# Shaping an antibody against a DUF5615 domain

An arginine on a β-strand, with another arginine two positions away on either side, marks this site on a DUF5615 domain-containing protein from Chromatiales. The binder is an antibody Fv, with its VH and VL chains each numbered sequentially. All structures and binding effects here are computed, and none has been measured.

Target sequence: MRFLLDQGVPQTSVDLLNARNMKAEHVSRLGMSRSGDAEILQHARDHGFVVVTLDADFHTLLALSGASAPSVIRVRVQGLDAGKFTDTMMVILPDIAESIERGAAVTVTATRIRIRHLPIKASDYQNTQ

Starting antibody: VH: QVKLQQSGAEFVKAGASVKLSCKTSGYTSKFSIFHWVKQSPGQGLEWIGEITRFNDVINYNQKFKGKATLTVDKSSSTAYMHLNSLTSEDSAVYYCTSQRANTYSWGQGTTVTVSS VL: DIELTQSPLSLPVSLGDQASISCTSSQSLVYEYGMNLLHWYLQKPGQSPKLLIYTADILQSGVPDRFSGSGSGTDFTLKISRVEAADLGIYFCSQDLDDTVTFGGGTKLEIK

Here is the predicted structure of the unmutated complex.
């Protein structure tokens, strides 16, 4: 299982995650710092990545397209540095691994993990931005 | 699969306090939420509050603020609820739950009986 | 506070009947990704509540497929296509939006 960290995630998180045996890449280290979210999703789909992000735009694109992949993890916790972000990822992974392997949109807050299995039906979509 | 074992029945006098426990065994998530729920025969289920194991964030039902205090011992994976200043209205079955993502596991319940 | 209102309060049935239970929320229960944060439990006599359906329409593992859930926003329904003796008890809906939890008042499914 490989993780693609979006621009908003601290770049040094890649090194911390890989040291913990989570295979991670950052969009900036792939020359994708200026890539649009749809391009990032397509790249992740083509190369078997799970996308990790801090914003809602990826789940909006998944809902509008009805796509079954890639899985996206949105971390909604304020003020995370790379260390705290890594700790959070390590703690949640056992709970979400089976779902993100099959295709899921995941939201993580300070208190909760919410899992929506892909595809998201257009009738279920709600703009939350 | 997580299993929850709650402490035994409590028979106490009005004005006393009790501390109920809820121990997890089997697979337990470090990012689990422990909830406490009160059930009285005529009132159905009332949520008391929750405590998040990972970061100790606590949310209470406003009705139970000052009545209940929630804690967790991470090393033993045991959640606790302290109920103070007990009255006959506190006589109920108290459940703990462990929430893992979208799903919940429930303990067997602890009966608290408060005598006047 | 989000209030959940269940209907009916008591539902007498014969074994083999279809049963339908309603839960209405005072506020929309729609969360991100189009999730409806409404859950259904069965409590059999002398037992703790047991989760049947989460997020409105997803069956918990091990729950028979004669149970189904539907609805969105504020109006939700639990259906049992063919009632068995093991299905008798009190059904509760519950919501966990906004870091608070509330329960419906319950619906007792019982033999006529």
């Amino acid at each position: 299982m490989r993780f693609l960290l979006d621009q908003g995630v601290p770049q040094t998180s890649v090194d911390l995650l890989n040291a913990r045996n989570m295979k991670a890449e950052h969009v900036s280290r792939l020359g994708m710092s200026r890539s649009g979210d749809a391009e990032i999703l397509q790249h992740a789909r083509d190369h078997g990545f799970v996308v990790v992000t801090l914003d809602a735009d990826f789940h909006t694109l998944l809902a509008l397209s009805g796509a079954s992949a890639p899985s996206v993890i949105r971390v909604r916790v304020q003020g995370l540095d790379a260390g705290k972000f890594t700790d959070t990822m390590m703690v949640i992974l056992p709970d979400i691994a089976e779902s993100i392997e099959r295709g899921a949109a995941v939201t993580v807050t300070a208190t909760r993990i919410r899992i929506r299995h892909l595809p998201i039906k257009a009738s279920d979509y709600q703009n939350t931005q | 699969q997580v299993k929850l074992q709650q402490s035994g029945a409590e028979f106490v006098k009005a004005g006393a306090s009790v501390k109920l426990s809820c121990k997890t065994s089997g697979y337990t998530s470090k990012f689990s939420i422990f909830h406490w729920v009160k059930q009285s025969p005529g009132q159905g289920l009332e949520w008391i509050g929750e405590i998040t194991r990972f970061n100790d964030v606590i949310n209470y039902n406003q009705k139970f603020k000052g009545k209940a205090t929630l804690t967790v011992d991470k090393s033993s994976s045991t959640a606790y609820m302290h109920l103070n200043s007990l009255t006959s209205e506190d006589s109920a079955v108290y459940y703990c739950t462990s929430q893992r993502a979208n799903t919940y596991s429930w303990g067997q319940g602890t009966t608290v009986t408060v005598s006047s | 506070d989000i209030e959940l209102t269940q209907s009916p309060l008591s539902l007498p049935v014969s074994l083999g009947d279809q049963a339908s239970i309603s839960c209405t929320s005072s506020q929309s229960l729609v969360y991100e990704y189009g999730m409806n944060l409404l859950h259904w439990y069965l409590q059999k006599p002398g037992q703790s509540p047991k989760l049947l359906i989460y997020t409105a329409d997803i069956l918990q593992s091990g729950v028979p497929d004669r149970f189904s859930g539907s609805g969105s926003g504020t109006d939700f329904t639990l259906k049992i296509s063919r009632v068995e003796a093991a299905d008798l008890g009190i059904y509760f809906c519950s919501q966990d939006l906004d870091d608070t939890v509330t329960f419906g008042g319950g619906t007792k499914l019982e033999i006529k």

That central arginine is the target's Arg114, which forms a salt bridge with VL Asp96. Target Arg112 pairs with VH Glu50 and VL Asp99, while target Arg74 and Arg76 meet VL Glu32. Each mutant is compared with the parent sequence, meaning the best design so far.

## VH Phe31 to Trp

What does a larger ring do in CDR-H1? VH Phe31 to Trp is expected to make little difference, so Phe stays. Phe rests against the target's Val91, Ile92, Thr111, Arg112 and Ile113. Trp trades Thr111 and Arg112 for Thr88, Val108 and Ala110, apparently covering this largely hydrophobic patch differently but no better.

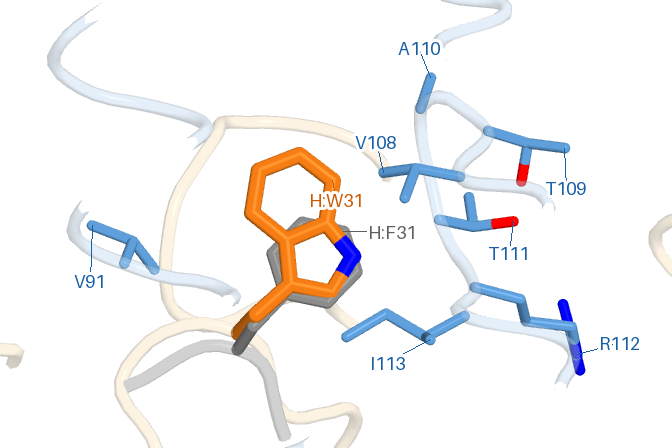
VH Phe31 to Trp near Val91, Val108 and Ile113, with the old side chain gray, the new one orange and target residues blue. Here and below, any dashes link polar atoms that lie close in one sampled model; the text follows the consensus of the predictions, so the two can differ.

## VL Leu37 to Tyr

How does an aromatic side chain fare beside target Arg114? Predicted binding holds steady with VL Leu37 to Tyr, and Leu is retained. Both residues lie against the arginine from CDR-L1. Nearby, VL Tyr33 gains hydrogen bonds to target Thr60, but VL Glu32 loses its salt bridge to Arg76, and these shifts may cancel.

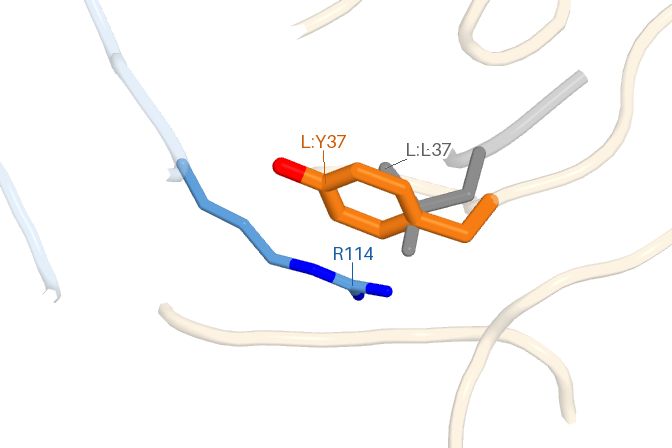
VL Leu37 to Tyr beside target Arg114.

## VH Phe31 to Tyr

What follows from adding a hydroxyl to the ring? VH Phe31 to Tyr is expected neither to help nor to hurt, leaving the parent sequence unchanged. Tyr keeps most of Phe's contacts, exchanges target Thr111 for Val108, and hydrogen-bonds to the backbone of Thr109. Burying a hydroxyl costs it its water, which may offset the new bond.

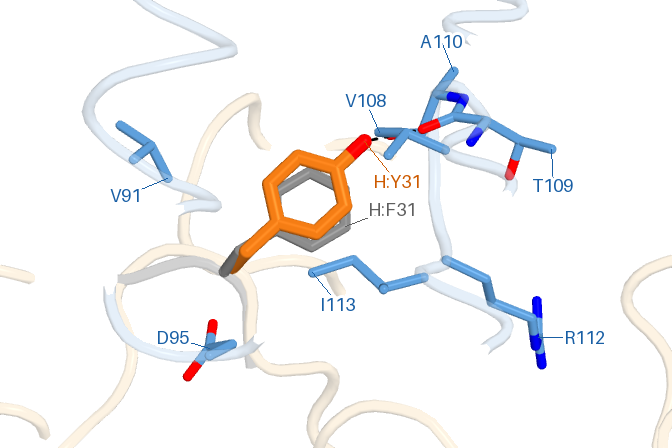
VH Phe31 to Tyr among target Val91, Val108, Thr109 and Ile113.

## VL Leu37 to Lys

And a positive charge at this position? VL Leu37 to Lys is expected to hurt badly and is discarded. Where Leu offers a neutral surface, Lys puts a like charge next to target Arg114, and the arginine's salt bridge with VL Asp96 disappears. Since uncharged Leu and Tyr both fit, repulsion is the likely cause.

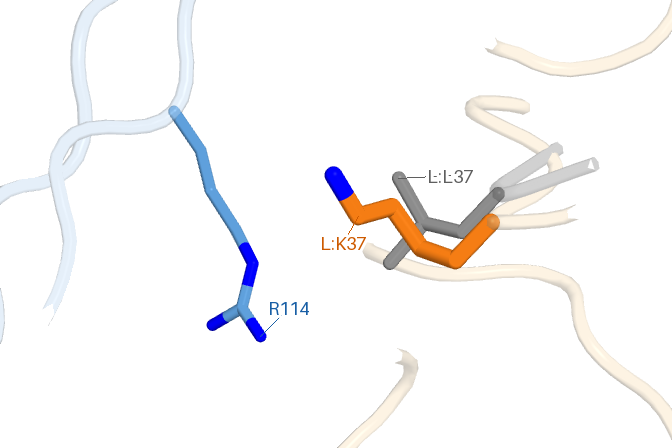
VL Leu37 to Lys next to target Arg114.

## VL Gly34 to Asp

What happens when a CDR-L1 glycine acquires an acidic side chain? VL Gly34 to Asp is expected to help, and this mutant becomes the parent sequence. Gly only grazes the target's Arg116, Asp124 and Tyr125, whereas Asp hydrogen-bonds to His59. VL Tyr31 and Glu32 also settle against target Thr107, and VH Tyr27 gains a hydrogen bond to Asp95. The benefit may therefore come partly from a better-seated loop.

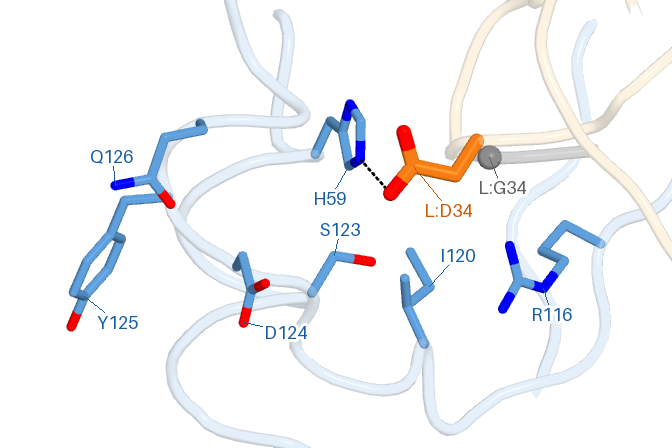
VL Gly34 to Asp near target His59, Arg116, Asp124 and Tyr125.

## VL Glu32 to Asp

Does length matter when the charge stays the same? VL Glu32 to Asp is expected to hurt, so Glu remains. Glu forms salt bridges with both Arg74 and Arg76 of the target and hydrogen-bonds to Thr107. Asp, one methylene shorter, keeps the Arg74 bridge and the hydrogen bond but loses Arg76, probably for lack of reach. Neighboring VL Tyr33 also slips away from target Ala105 and Arg116.

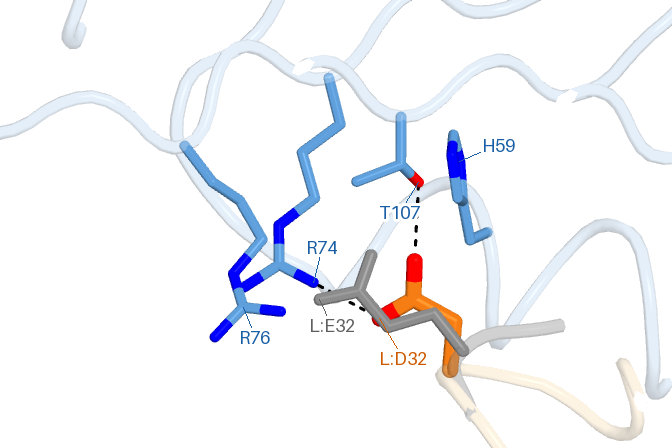
VL Glu32 to Asp with target Arg74, Arg76 and Thr107.

## VH Asn59 to Ser

What comes of a smaller polar residue in CDR-H2? No real change is expected from VH Asn59 to Ser, and it is not carried forward. Asn merely brushes target Thr111, and Ser makes no lasting contact, so there seems to be little at stake.

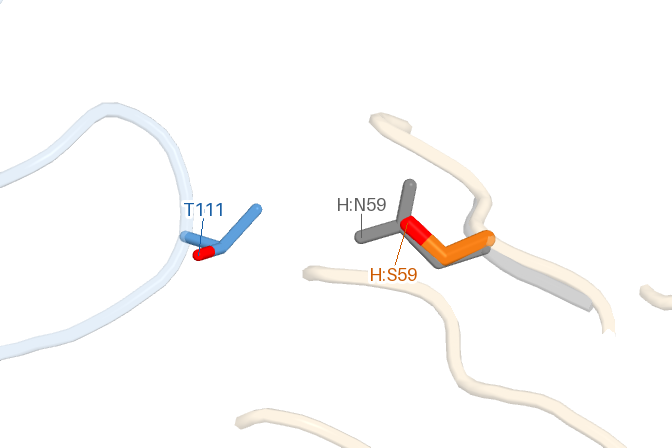
VH Asn59 to Ser near target Thr111.

## VL Tyr31 to Thr

How does CDR-L1 respond to a short, branched residue in place of a ring? VL Tyr31 to Thr is expected to hurt, and the parent sequence stands. Tyr lies against target Thr107 and Arg114, while Thr makes no consistent contact. VL Tyr33 shifts toward Thr107 and lets go of Arg116, suggesting that the ring at position 31 also helps position the loop.

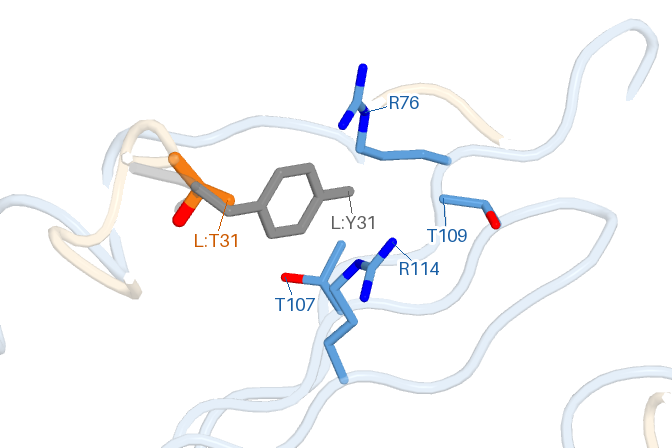
VL Tyr31 to Thr near target Thr107 and Arg114.

## VL Tyr33 to Asp

What does another acid do on this arginine-rich surface? The expected effect of VL Tyr33 to Asp is to hurt binding, so it is dropped. Tyr nestles among the target's His59, Val72, Ala105, Arg116 and Ile120, with a backbone hydrogen bond to Arg116. Asp gives all of this up and touches Thr128 instead. A small charged group seems a poor substitute for a ring in this partly hydrophobic spot.

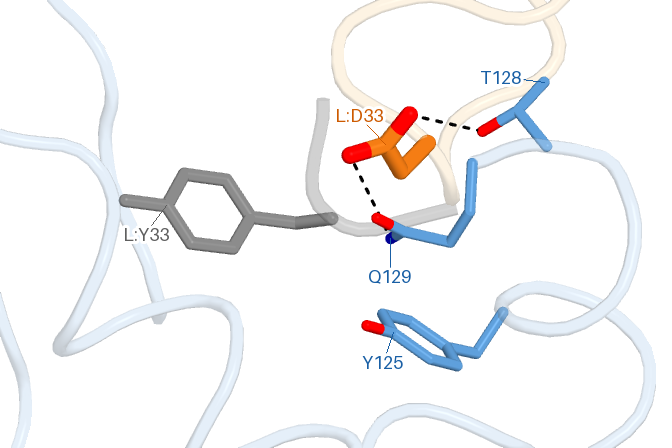
VL Tyr33 to Asp, with the old binder laid onto the new pose, near target Tyr125, Thr128 and Gln129.

## VH Ala101 to Phe

What does extra bulk do in CDR-H3? VH Ala101 to Phe leaves predicted binding about where it was, and Ala stays. Ala touches target Ile113 and Ile115. Phe adds Asp95 and Ile96, and VH Arg100 gains a hydrogen bond to the Asp95 backbone. The contacts do not explain why this brings no gain.

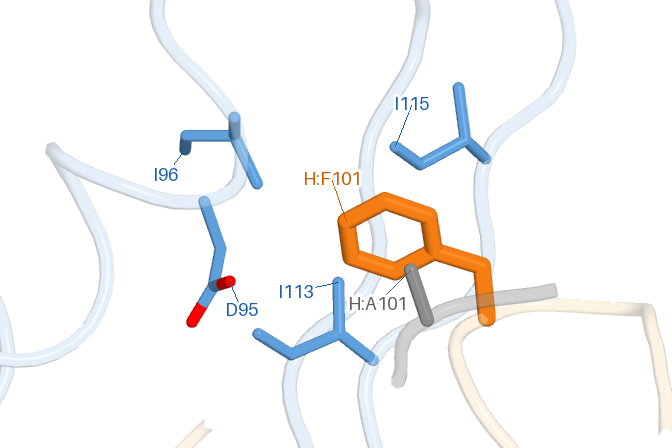
VH Ala101 to Phe among target Asp95, Ile96, Ile113 and Ile115.

## VH Phe31 to Ile

Is an aliphatic side chain equivalent to an aromatic one here? VH Phe31 to Ile is expected to hurt and is set aside. Ile keeps target Val91, Ile92 and Ile113 and adds Asp95, but loses Thr111 and Arg112. Trp loses those two without penalty, so they are unlikely to be the whole explanation. More probably, a broad ring fills this space better than a branched chain. VL Tyr31 and Glu32 also loosen against target Thr107.

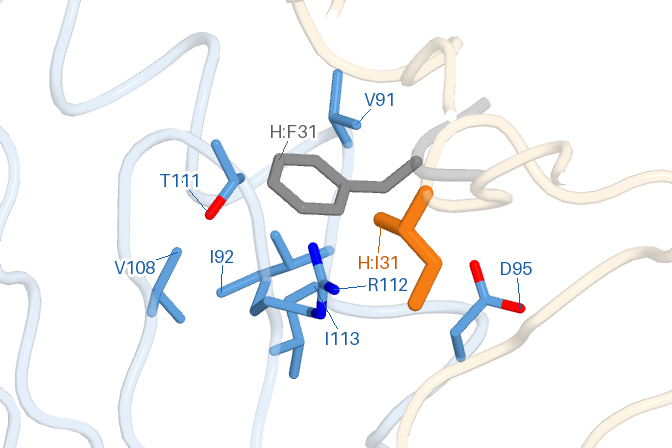
VH Phe31 to Ile with target Val91, Ile92, Asp95, Arg112 and Ile113.

## VL Tyr31 to Asn

How does an amide compare with the tyrosine? Like Thr, the replacement of VL Tyr31 with Asn is expected to hurt, and Tyr is kept. Asn loses target Thr107 and only skims Arg114, while VL Glu32 loses its hydrogen bond to Thr107. Both small polar residues appear to lack the flat surface that Tyr offers the arginine.

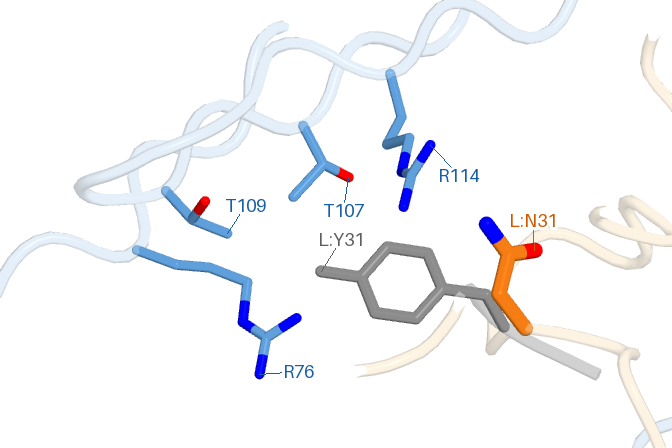
VL Tyr31 to Asn near target Thr107 and Arg114.

## VH Ala101 to Asn

What about a polar group beside the target's isoleucines? VH Ala101 to Asn is expected to help, and it joins VL Asp34 in the parent sequence. Asn preserves Ala's contacts with target Ile113 and Ile115 and adds a hydrogen bond to the Asp95 backbone, while VH Phe31 gains contact with Val108. Given Phe's neutral result, a direct hydrogen bond from a compact side chain seems more useful here than bulk.

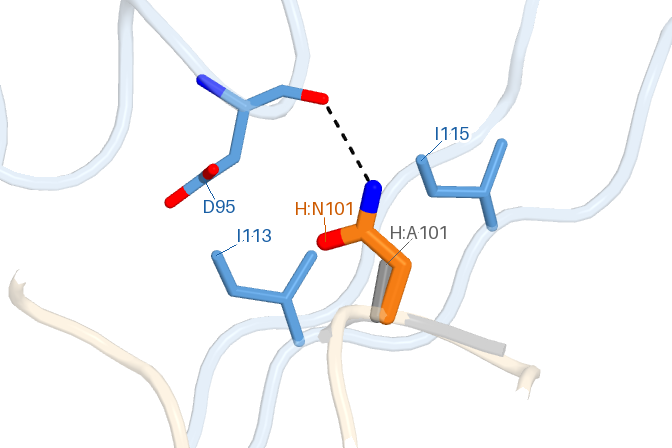
VH Ala101 to Asn with target Asp95, Ile113 and Ile115.

## VL Glu32 to Asp, with VH Asn101 present

How does the shorter acid behave in the new parent sequence? Here VL Glu32 to Asp is expected to hurt severely, and Glu stays. Asp again holds target Arg74 and Thr107 but misses Arg76. VL Tyr33 loses target His59, Val72 and Ala105, and a new salt bridge between VL Asp34 and Arg116 does not compensate. In both backgrounds, shortening the acid appears to unsettle the neighboring ring.

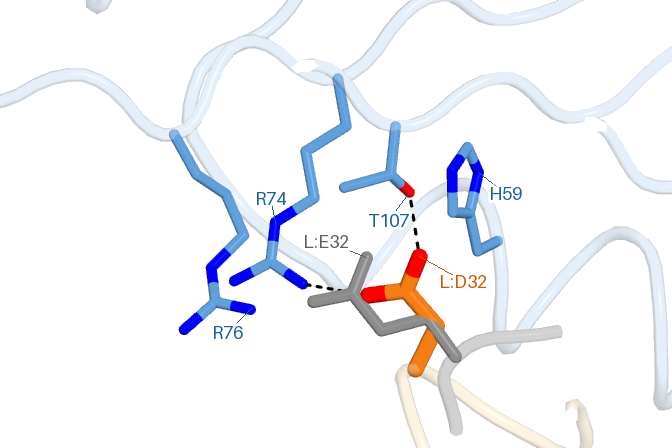
VL Glu32 to Asp with target His59, Arg74, Arg76 and Thr107.

## The resulting antibody

The best design carries VL Gly34 to Asp and VH Ala101 to Asn. It is predicted to bind better than the starting antibody, with a confidently modelled interface.

Final antibody: VH: QVKLQQSGAEFVKAGASVKLSCKTSGYTSKFSIFHWVKQSPGQGLEWIGEITRFNDVINYNQKFKGKATLTVDKSSSTAYMHLNSLTSEDSAVYYCTSQRNNTYSWGQGTTVTVSS VL: DIELTQSPLSLPVSLGDQASISCTSSQSLVYEYDMNLLHWYLQKPGQSPKLLIYTADILQSGVPDRFSGSGSGTDFTLKISRVEAADLGIYFCSQDLDDTVTFGGGTKLEIK

In this model VL Asp34 no longer bonds to target His59. It makes a backbone hydrogen bond to Arg116 and sits near the like-charged Asp124, so the reason for its benefit remains uncertain.

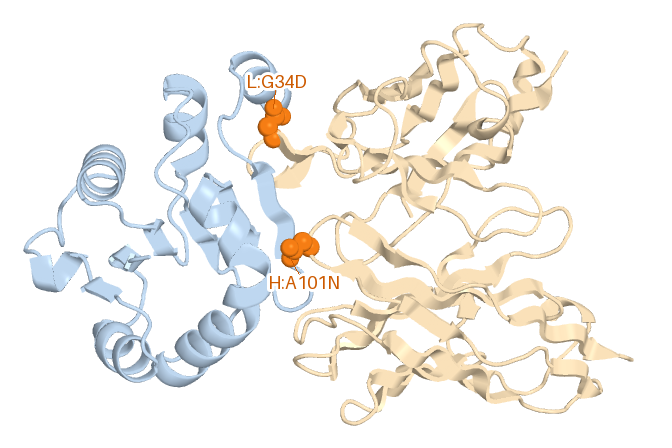
The whole final complex, with the target pale blue, the binder pale orange and the side chains that differ from the start as orange spheres.

## What this target wants

The predictions favor meeting the target's arginines with well-placed acids. VL Glu32 has the length to span Arg74 and Arg76. VL Asp96 pairs with Arg114, and VH Glu50 and VL Asp99 with Arg112, though these three acids go untested.

They also favor aromatic rings: VL Tyr31 against target Thr107 and Arg114, VL Tyr33 among His59, Val72, Ala105 and Ile120, and Phe, Tyr or Trp at VH 31 over Val91, Ile92 and Ile113. Asp is preferred to Gly at VL 34, and hydrogen-bonding Asn to Ala or Phe at VH 101. VL 37 accepts uncharged Leu or Tyr, while VH 59 seems to contribute little.

The changes they disfavor are a positive charge beside target Arg114, a shorter acid at VL 32, and a small polar or aliphatic residue in place of one of those rings.